The target is a RelE/ParE family toxin from a type II toxin-antitoxin system of Eggerthellaceae: MLAPLYRPRAAYDLESIVIYLGEVQKVPKSARKVYDSIVEAIDHLCKTPELGRPFADERLSHQGYRSWLVSPYRIFYSFNSENLIVWRIIHTRQDIDDFAFIDIDD

The starting binder is a nanobody: EVQLVESGGGLVQPGGSLRLSCAASGFFLDFLSMSWVRQAPGKGLEWIGRIWLGGQIDYNPSLKSLVTISRDNSKNTLYLQMNSLRAEDTATYYCARLRLRRNRKDYWGQGTTVTVSS

Here is the predicted structure of the unmutated complex.
């Protein structure tokens, strides 16, 4: 079972989602639900990291990325022998082809 | 409304231990990263550490051996355990929700004072 490792941008992505729902839109029940769904999905991926759909683009500086849908958000991740590395958590209506957003090293 | 209230400060003898608490309201602590920061009398702010939303903790390397940060999500409370306290650890200790980007707001508690003295 892998340990989750959030890249700084992924942590910011999730924070932005839950602050928007809970504090800006004043729907804290929805914020809790979305947060718990994303975390639960990451936990399942930690057990079976090959579940996500392979994602590759020659513009990316790294390979081995996968994605997993937790509607309406998509989790972009990779993994090694110890960690499930979460790179981005973004709304499915956003364009993901900007390679700078997926694999920015911090 | 977002509020942070620190407690657990006081007078402690050198070599002693103390656990500080930070009760949060208006948001769920497990959603975001949280920090502990201290300010010694007449000195600037010194960052102690940060717990990230996934539970990973980063410490100021100079303080790592003295402090432990933890979180109890069921009580919505952040903790700072301090051990082997010395006179130079005398400070006001703050918990903070610090923005990751400049277009957000920082939230600070009022602080709790720790005095290490015989």
């Amino acid at each position: 079972m892998l340990a989750p490792l959030y890249r700084p941008r992924a942590a910011y992505d999730l924070e932005s989602i839950v602050i928007y729902l809970g504090e800006v839109q004043k729907v804290p029940k929805s914020a809790r639900k979305v947060y718990d769904s994303i975390v639960e999905a990451i936990d399942h991926l930690c057990k079976t990291p090959e579940l996500g759909r392979p994602f590759a683009d020659e513009r990316l500086s790294h390979q081995g990325y996968r994605s997993w849908l937790v509607s309406p958000y998509r989790i972009f991740y990779s993994f090694n022998s110890e960690n499930l590395i979460v790179w981005r958590i973004i709304h499915t209506r956003q364009d993901i082809d900007d390679f700078a957003f997926i694999d920015i090293d911090d | 409304e977002v509020q942070l209230v620190e407690s657990g400060g006081g007078l402690v003898q050198p070599g002693g231990s103390l656990r500080l608490s930070c009760a949060a309201s208006g948001f769920f602590l497990d959603f975001l990263s949280m920090s502990w920061v201290r300010q010694a009398p007449g000195k600037g702010l010194e960052w102690i550490g940060r717990i990230w939303l996934g539970g990973q903790i980063d410490y100021n390397p100079s303080l790592k051996s003295l402090v432990t940060i933890s979180r109890d999500n069921s009580k919505n409370t952040l903790y700072l355990q301090m051990n082997s306290l010395r006179a130079e650890d005398t400070a006001t200790y703050y918990c903070a929700r610090l923005r990751l980007r400049r277009n957000r707001k920082d939230y600070w508690g009022q602080g709790t004072t720790v005095t290490v003295s015989s």

Numbering runs sequentially along each chain, with no antibody scheme. All structures and binding effects here are computed predictions, not laboratory measurements.

The site is mostly helical. The binder's CDR1 loop sets Phe28, Asp30, Phe31 and Leu32 against a patch that includes target Val18, Ile19, Arg32 and Tyr35. CDR2 brings Trp52 and Leu53 to the area around target Ala11. In CDR3, Arg97 pairs with target Glu23, and Leu100 rests on target Tyr12 and Glu15. Edits are always made to the working design, the best binder so far.

## Design 1

With Gly26Asn and Leu100Trp, computed binding goes down sharply. No reliable pose emerges, so the new contacts are unknown. Tryptophan may be too bulky for leucine's place against target Tyr12 and Glu15, or CDR1 may need glycine's flexibility.

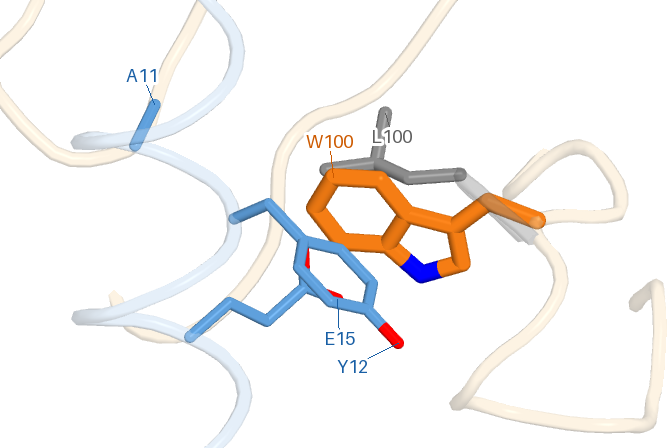
Leu100Trp is shown by target Ala11, Tyr12 and Glu15, with the old side chain gray, the new one orange and target residues blue. Only one of the repeated predictions is pictured each time, with dashes for its possible hydrogen bonds; the discussion ignores those that don't recur across predictions.

## Design 2

Phe31Leu with Leu100Gly is computed to be favorable, and both carry forward. Leu31 keeps phenylalanine's contacts with target Val18, Arg32 and Tyr35, though not Ala31, while Gly100 gives up leucine's packing. Binder Phe28 and Leu32 now reach target Pro28 and Val18 respectively, suggesting that CDR1 settles more closely.

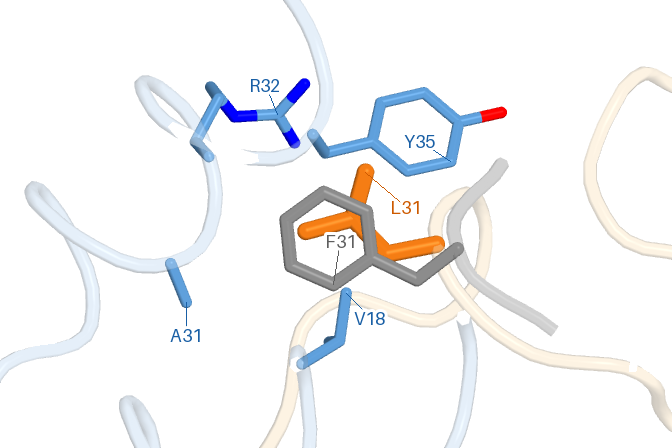
Phe31Leu sits among target Val18, Ala31, Arg32 and Tyr35.

## Design 3

Gly54Phe and Leu98Val send computed binding up and join the working design. Gly54 offered a backbone hydrogen bond to target Tyr35; Phe54 instead covers target Tyr6, Ala11 and Leu14. Burying this nonpolar patch plausibly helps, although Val98, which only grazes target Glu15, may also contribute.

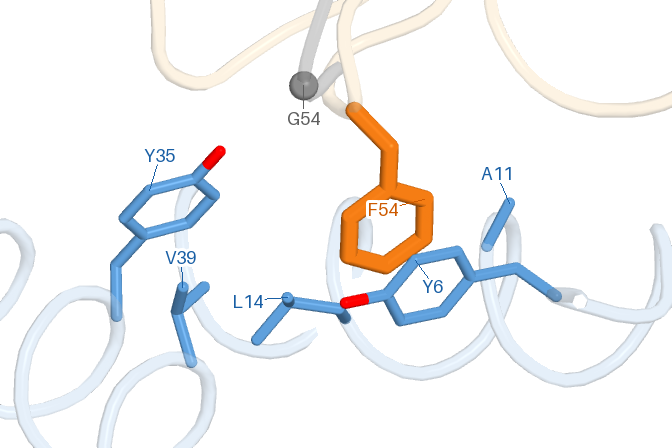
Gly54Phe is shown with target Tyr6, Ala11, Leu14 and Tyr35.

## Design 4

Gly26Tyr plus Ser33Met is computed to be strongly unfavorable. Tyr26 finds no lasting partner. Met33 lies against target Tyr12 and Glu15 and bonds to the latter through its backbone, but lacks serine's hydroxyl. Binder Arg50 also loses its salt bridge to Glu15, so methionine may be crowding a charge that prefers polar company.

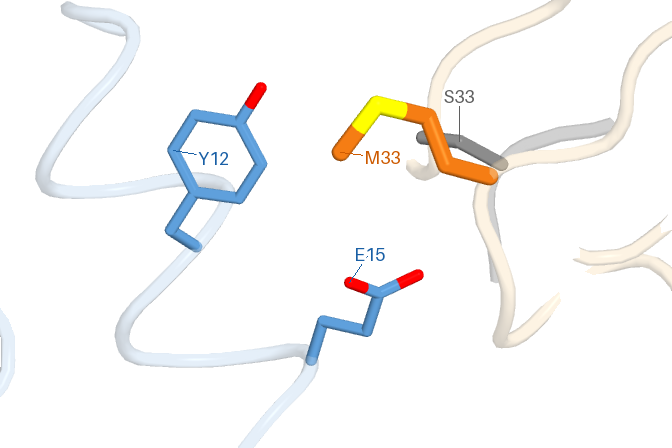
Ser33Met lies beside target Tyr12 and Glu15.

## Design 5

After Arg50Asn and Lys105Tyr, computed binding goes up, and both are kept. Neither new residue holds a target contact, and CDR2 loses the Arg50 salt bridge to target Glu15, so direct contacts do not explain the gain. It may be indirect: binder Phe54 now meets target Tyr35, and binder Val2 meets target Glu23.

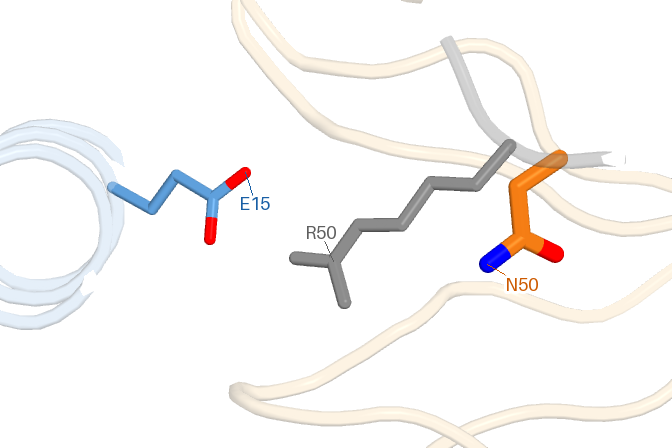
Arg50Asn is shown with target Glu15.

## Design 6

Arg99Gly and Asp106Gly, both in CDR3, take computed binding far down. Arg99 had formed a salt bridge with target Glu15, hydrogen-bonded to Ser16 and lain along Tyr12 and Ile19; glycine does none of this. Binder Asp106 had little contact to lose, but two new glycines may also loosen the loop.

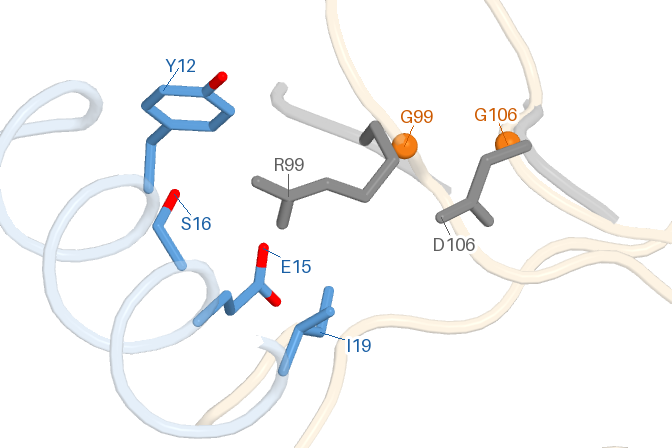
Arg99Gly and Asp106Gly appear with target Tyr12, Glu15, Ser16 and Ile19.

## Design 7

Phe27Leu with Gly100Ala is computed to be unfavorable. Ala100 adds packing against target Ala11 and Tyr12 and a backbone hydrogen bond to Glu15, while binder Ser33 loses its own backbone bond there. Position 27 stays marginal. These contacts do not clearly explain the decline.

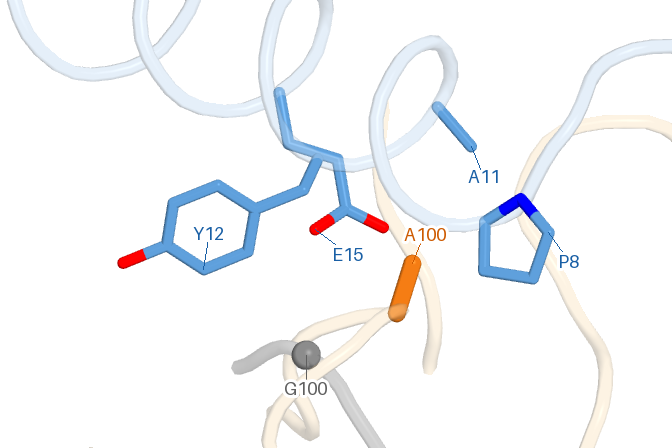
Gly100Ala is shown near target Pro8, Ala11, Tyr12 and Glu15.

## Design 8

With Phe54Trp and Arg97Gln, computed binding goes down, and the pose shifts. The larger ring keeps target Tyr6 and reaches Ala11, but leaves Leu14 and Tyr35. Neutral Gln97 cannot maintain the salt bridge to target Glu23. Either loss could be responsible.

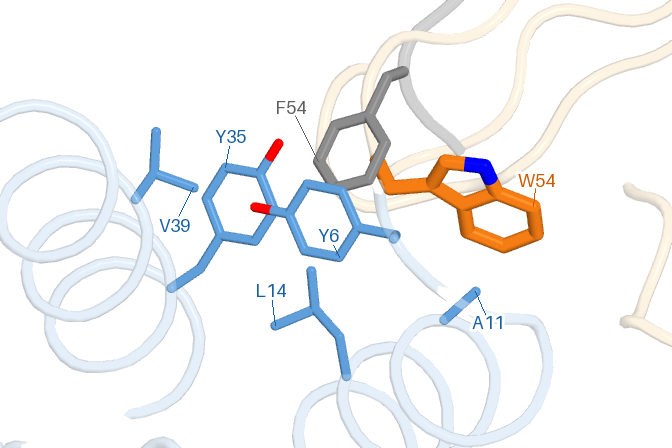
Phe54Trp appears with target Tyr6, Ala11, Leu14 and Tyr35.

## Design 9

The CDR1 pair Phe28Trp and Leu32Asp is computed to be strongly unfavorable, leaving no dependable pose. Leu32 had covered target Glu15, Val18 and Ile19, so aspartate would plausibly face both repulsion and a nonpolar surface. Tryptophan may also fit poorly where Phe28 met target Pro28 and Arg32.

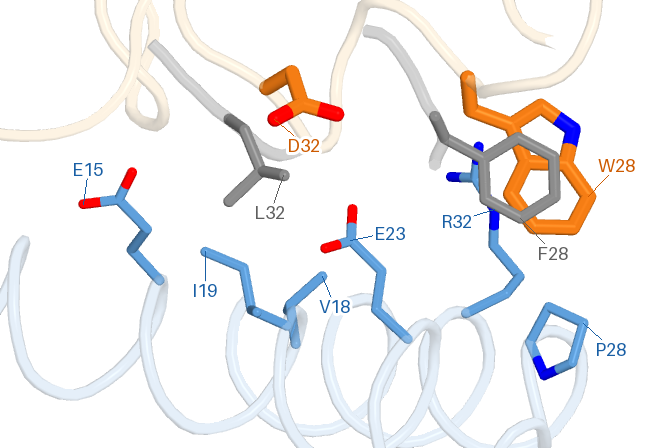
Phe28Trp and Leu32Asp are shown with target Glu15, Val18, Ile19, Pro28 and Arg32.

## Design 10

Leu32Tyr and Leu53Trp drive computed binding steeply down, and the binder's placement is again uncertain. Both leucines had pressed against the target helix carrying Glu15, with Leu53 also contacting target Tyr35. There may be too little room here for large aromatic rings.

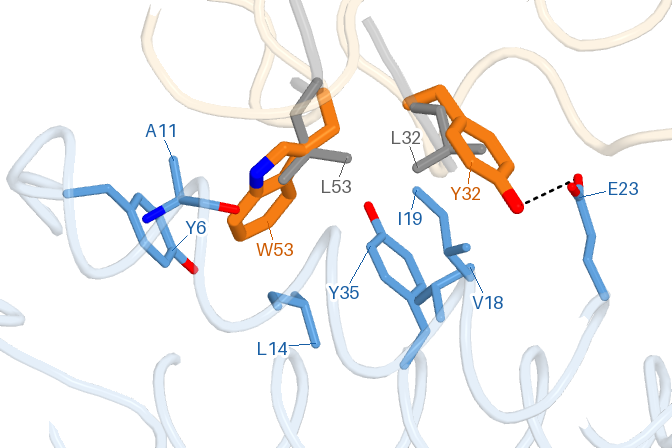
Leu32Tyr and Leu53Trp appear with target Ala11, Leu14, Val18, Ile19 and Tyr35.

## Design 11

For Phe27Asn with Arg101Lys, computed binding goes down sharply. Asn27 gains a backbone hydrogen bond to target Arg32, but Lys101 drops arginine's contact with the target's terminal Asp106. Binder Leu32 also comes away from target Glu15 and Val18, hinting that Phe27 helps shape CDR1 despite scarcely meeting the target.

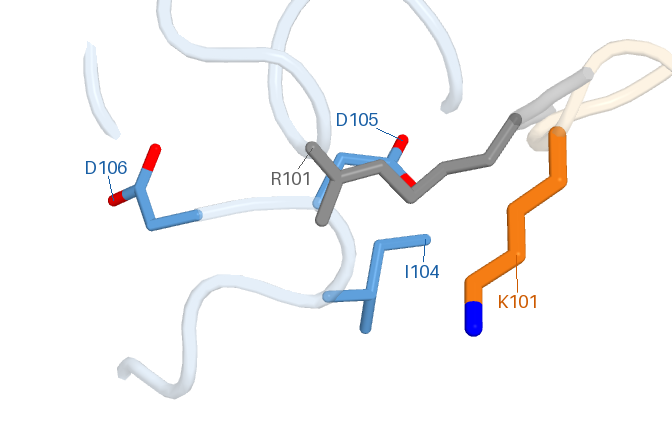
Arg101Lys is shown with target Ile104, Asp105 and Asp106.

## Design 12

Asp30Glu and Phe54Met are together computed to be unfavorable. The longer acid preserves the salt bridge to target Arg32. Met54 keeps target Tyr6 but trades Leu14 and Tyr35 for Val39, and its flexible chain may fill this patch less well than a flat ring.

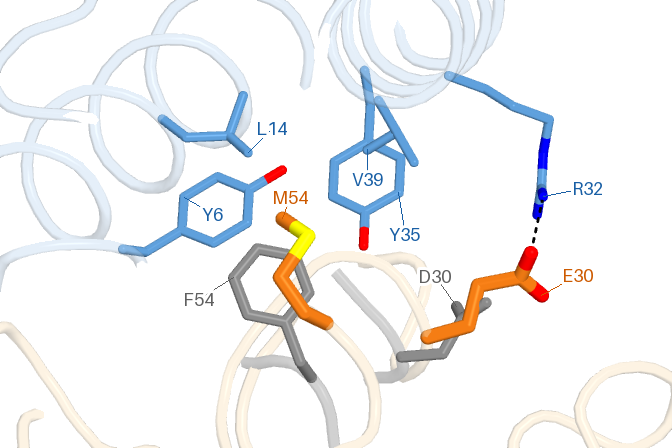
Phe54Met and Asp30Glu appear with target Tyr6, Leu14, Arg32, Tyr35 and Val39.

## Design 13

With Phe54Pro and Arg99Tyr, computed binding goes far down. Of the earlier target partners, Pro54 retains only Tyr6 and Tyr99 only Ile19. Proline offers less surface and constrains the backbone, while tyrosine lacks the charge to pair with target Glu15, so both may cost something.

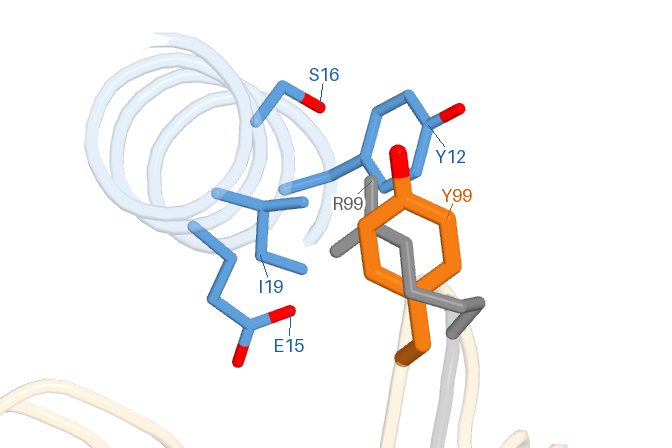
Arg99Tyr is shown by target Tyr12, Glu15, Ser16 and Ile19.

## Design 14

Leu32Asn plus Gly100Arg is computed to be highly unfavorable, and the binder moves. Polar Asn32 abandons target Glu15, Val18 and Ile19, merely brushing Glu23. Arg100 adds a backbone hydrogen bond to target Glu15, which apparently cannot offset the lost packing.

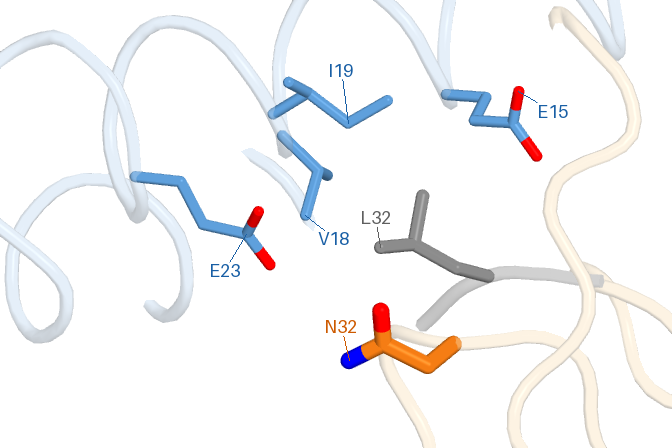
Leu32Asn appears with target Glu15, Val18, Ile19 and Glu23.

## Design 15

Phe54Ile and Arg99Phe bring computed binding down by a large margin. Ile54 holds only target Tyr6. Phe99 preserves arginine's packing against target Tyr12 and Ile19 but loses the bonds to Glu15 and Ser16, suggesting that nonpolar contact alone is insufficient there.

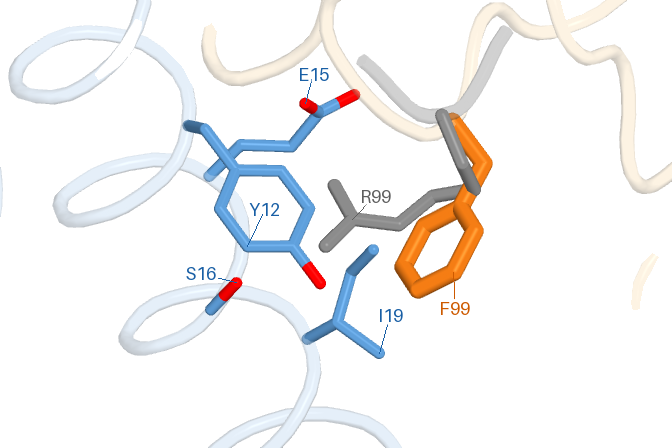
Arg99Phe is shown with target Tyr12, Glu15, Ser16 and Ile19.

## Design 16

Asn50Arg and Gly100Leu, both returns to starting residues, are computed to be favorable and enter the working design. Where glycine only skimmed target Tyr12, Leu100 covers Ala11, Tyr12 and Glu15 and makes a backbone hydrogen bond to Glu15. Arg50 does not regain its salt bridge. Leucine's packing may help, though design 2 improved while removing it, so context probably matters.

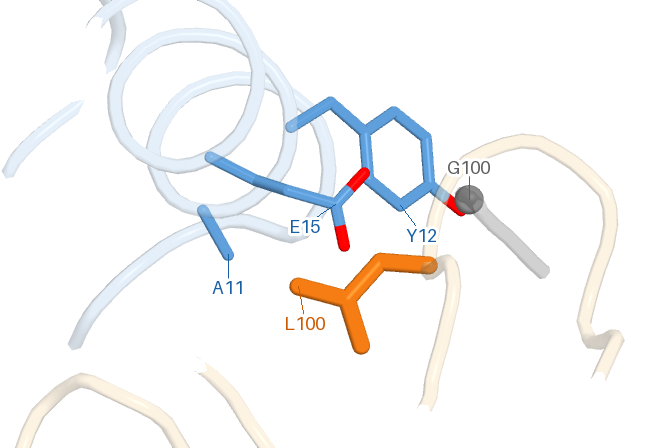
Gly100Leu lies beside target Ala11, Tyr12 and Glu15.

## Design 17

With Phe27Asn and Leu31Tyr, computed binding goes down. Tyr31 adds a hydrogen bond to the backbone of target Arg32 but loses target Ala31, and Asn27 has no stable partner. Binder Phe28 also lets go of target Pro28 and Arg32, so either edit may be unseating CDR1.

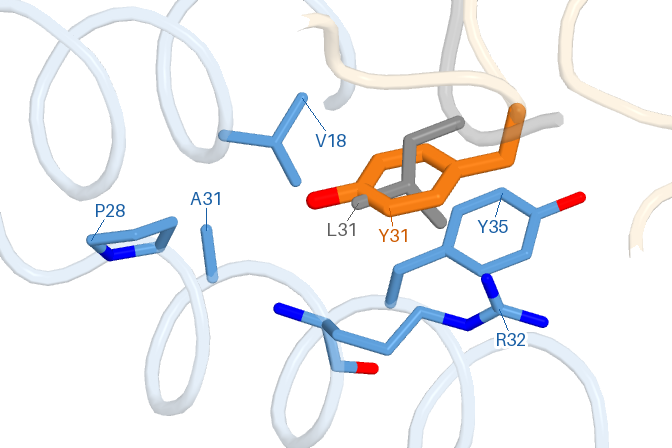
Leu31Tyr appears among target Val18, Pro28, Ala31, Arg32 and Tyr35.

## Design 18

Leu53Pro with Leu100Gly is computed to be strongly unfavorable. Pro53 keeps target Glu15 and the backbone bond to Tyr35 but loses Ala11 and Leu14, while Gly100 hardly reaches the target. Binder Arg99 loses its salt bridge too. Removing both leucines probably uncovers too much of one helix.

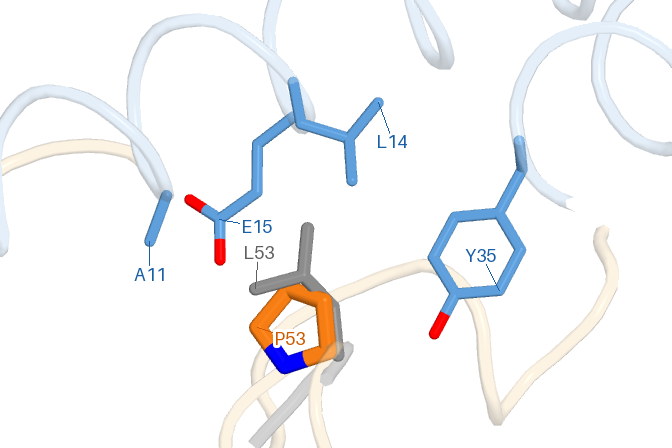
Leu53Pro is shown with target Ala11, Leu14, Glu15 and Tyr35.

## What the target wants

Design 16 is the best overall, with computed binding far above the start. It differs from the start by Phe31Leu, Gly54Phe, Leu98Val and Lys105Tyr, and its interface is predicted with confidence.

Its sequence is: EVQLVESGGGLVQPGGSLRLSCAASGFFLDLLSMSWVRQAPGKGLEWIGRIWLFGQIDYNPSLKSLVTISRDNSKNTLYLQMNSLRAEDTATYYCARVRLRRNRYDYWGQGTTVTVSS

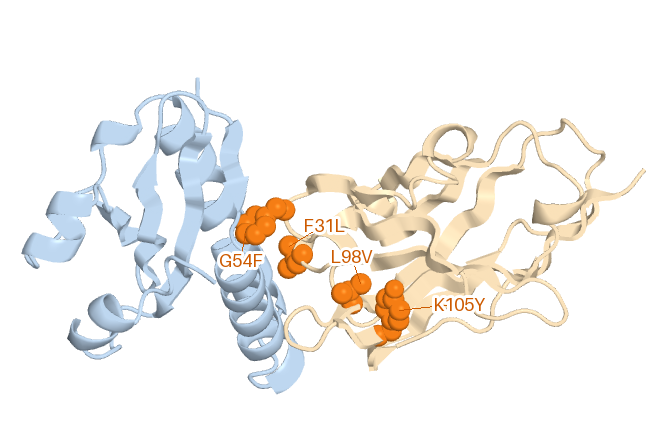
The whole complex shows the target in pale blue, the binder in pale orange and side chains changed from the start as orange spheres.

Because edits came in pairs, preferences at single positions are inferences. The predictions favor a nonpolar core of medium-sized side chains: Leu31 against target Val18 and Tyr35, Leu32 against Val18 and Ile19, Leu53 against Ala11 and Leu14, and, less certainly, Leu100 against Ala11 and Tyr12. Phenylalanine suits binder position 54, over target Tyr6 and Leu14, and position 28, over target Pro28 and Arg32.

Around that core, they favor complementary charges, with binder Asp30, Arg97 and Arg99 pairing with target Arg32, Glu23 and Glu15 respectively. They disfavor polar residues at binder position 32, large aromatics in place of the core leucines, proline at 53 or 54, and loss of the charge at 97 or 99. They also favor keeping binder Phe27, which makes little contact but may support the loop around it.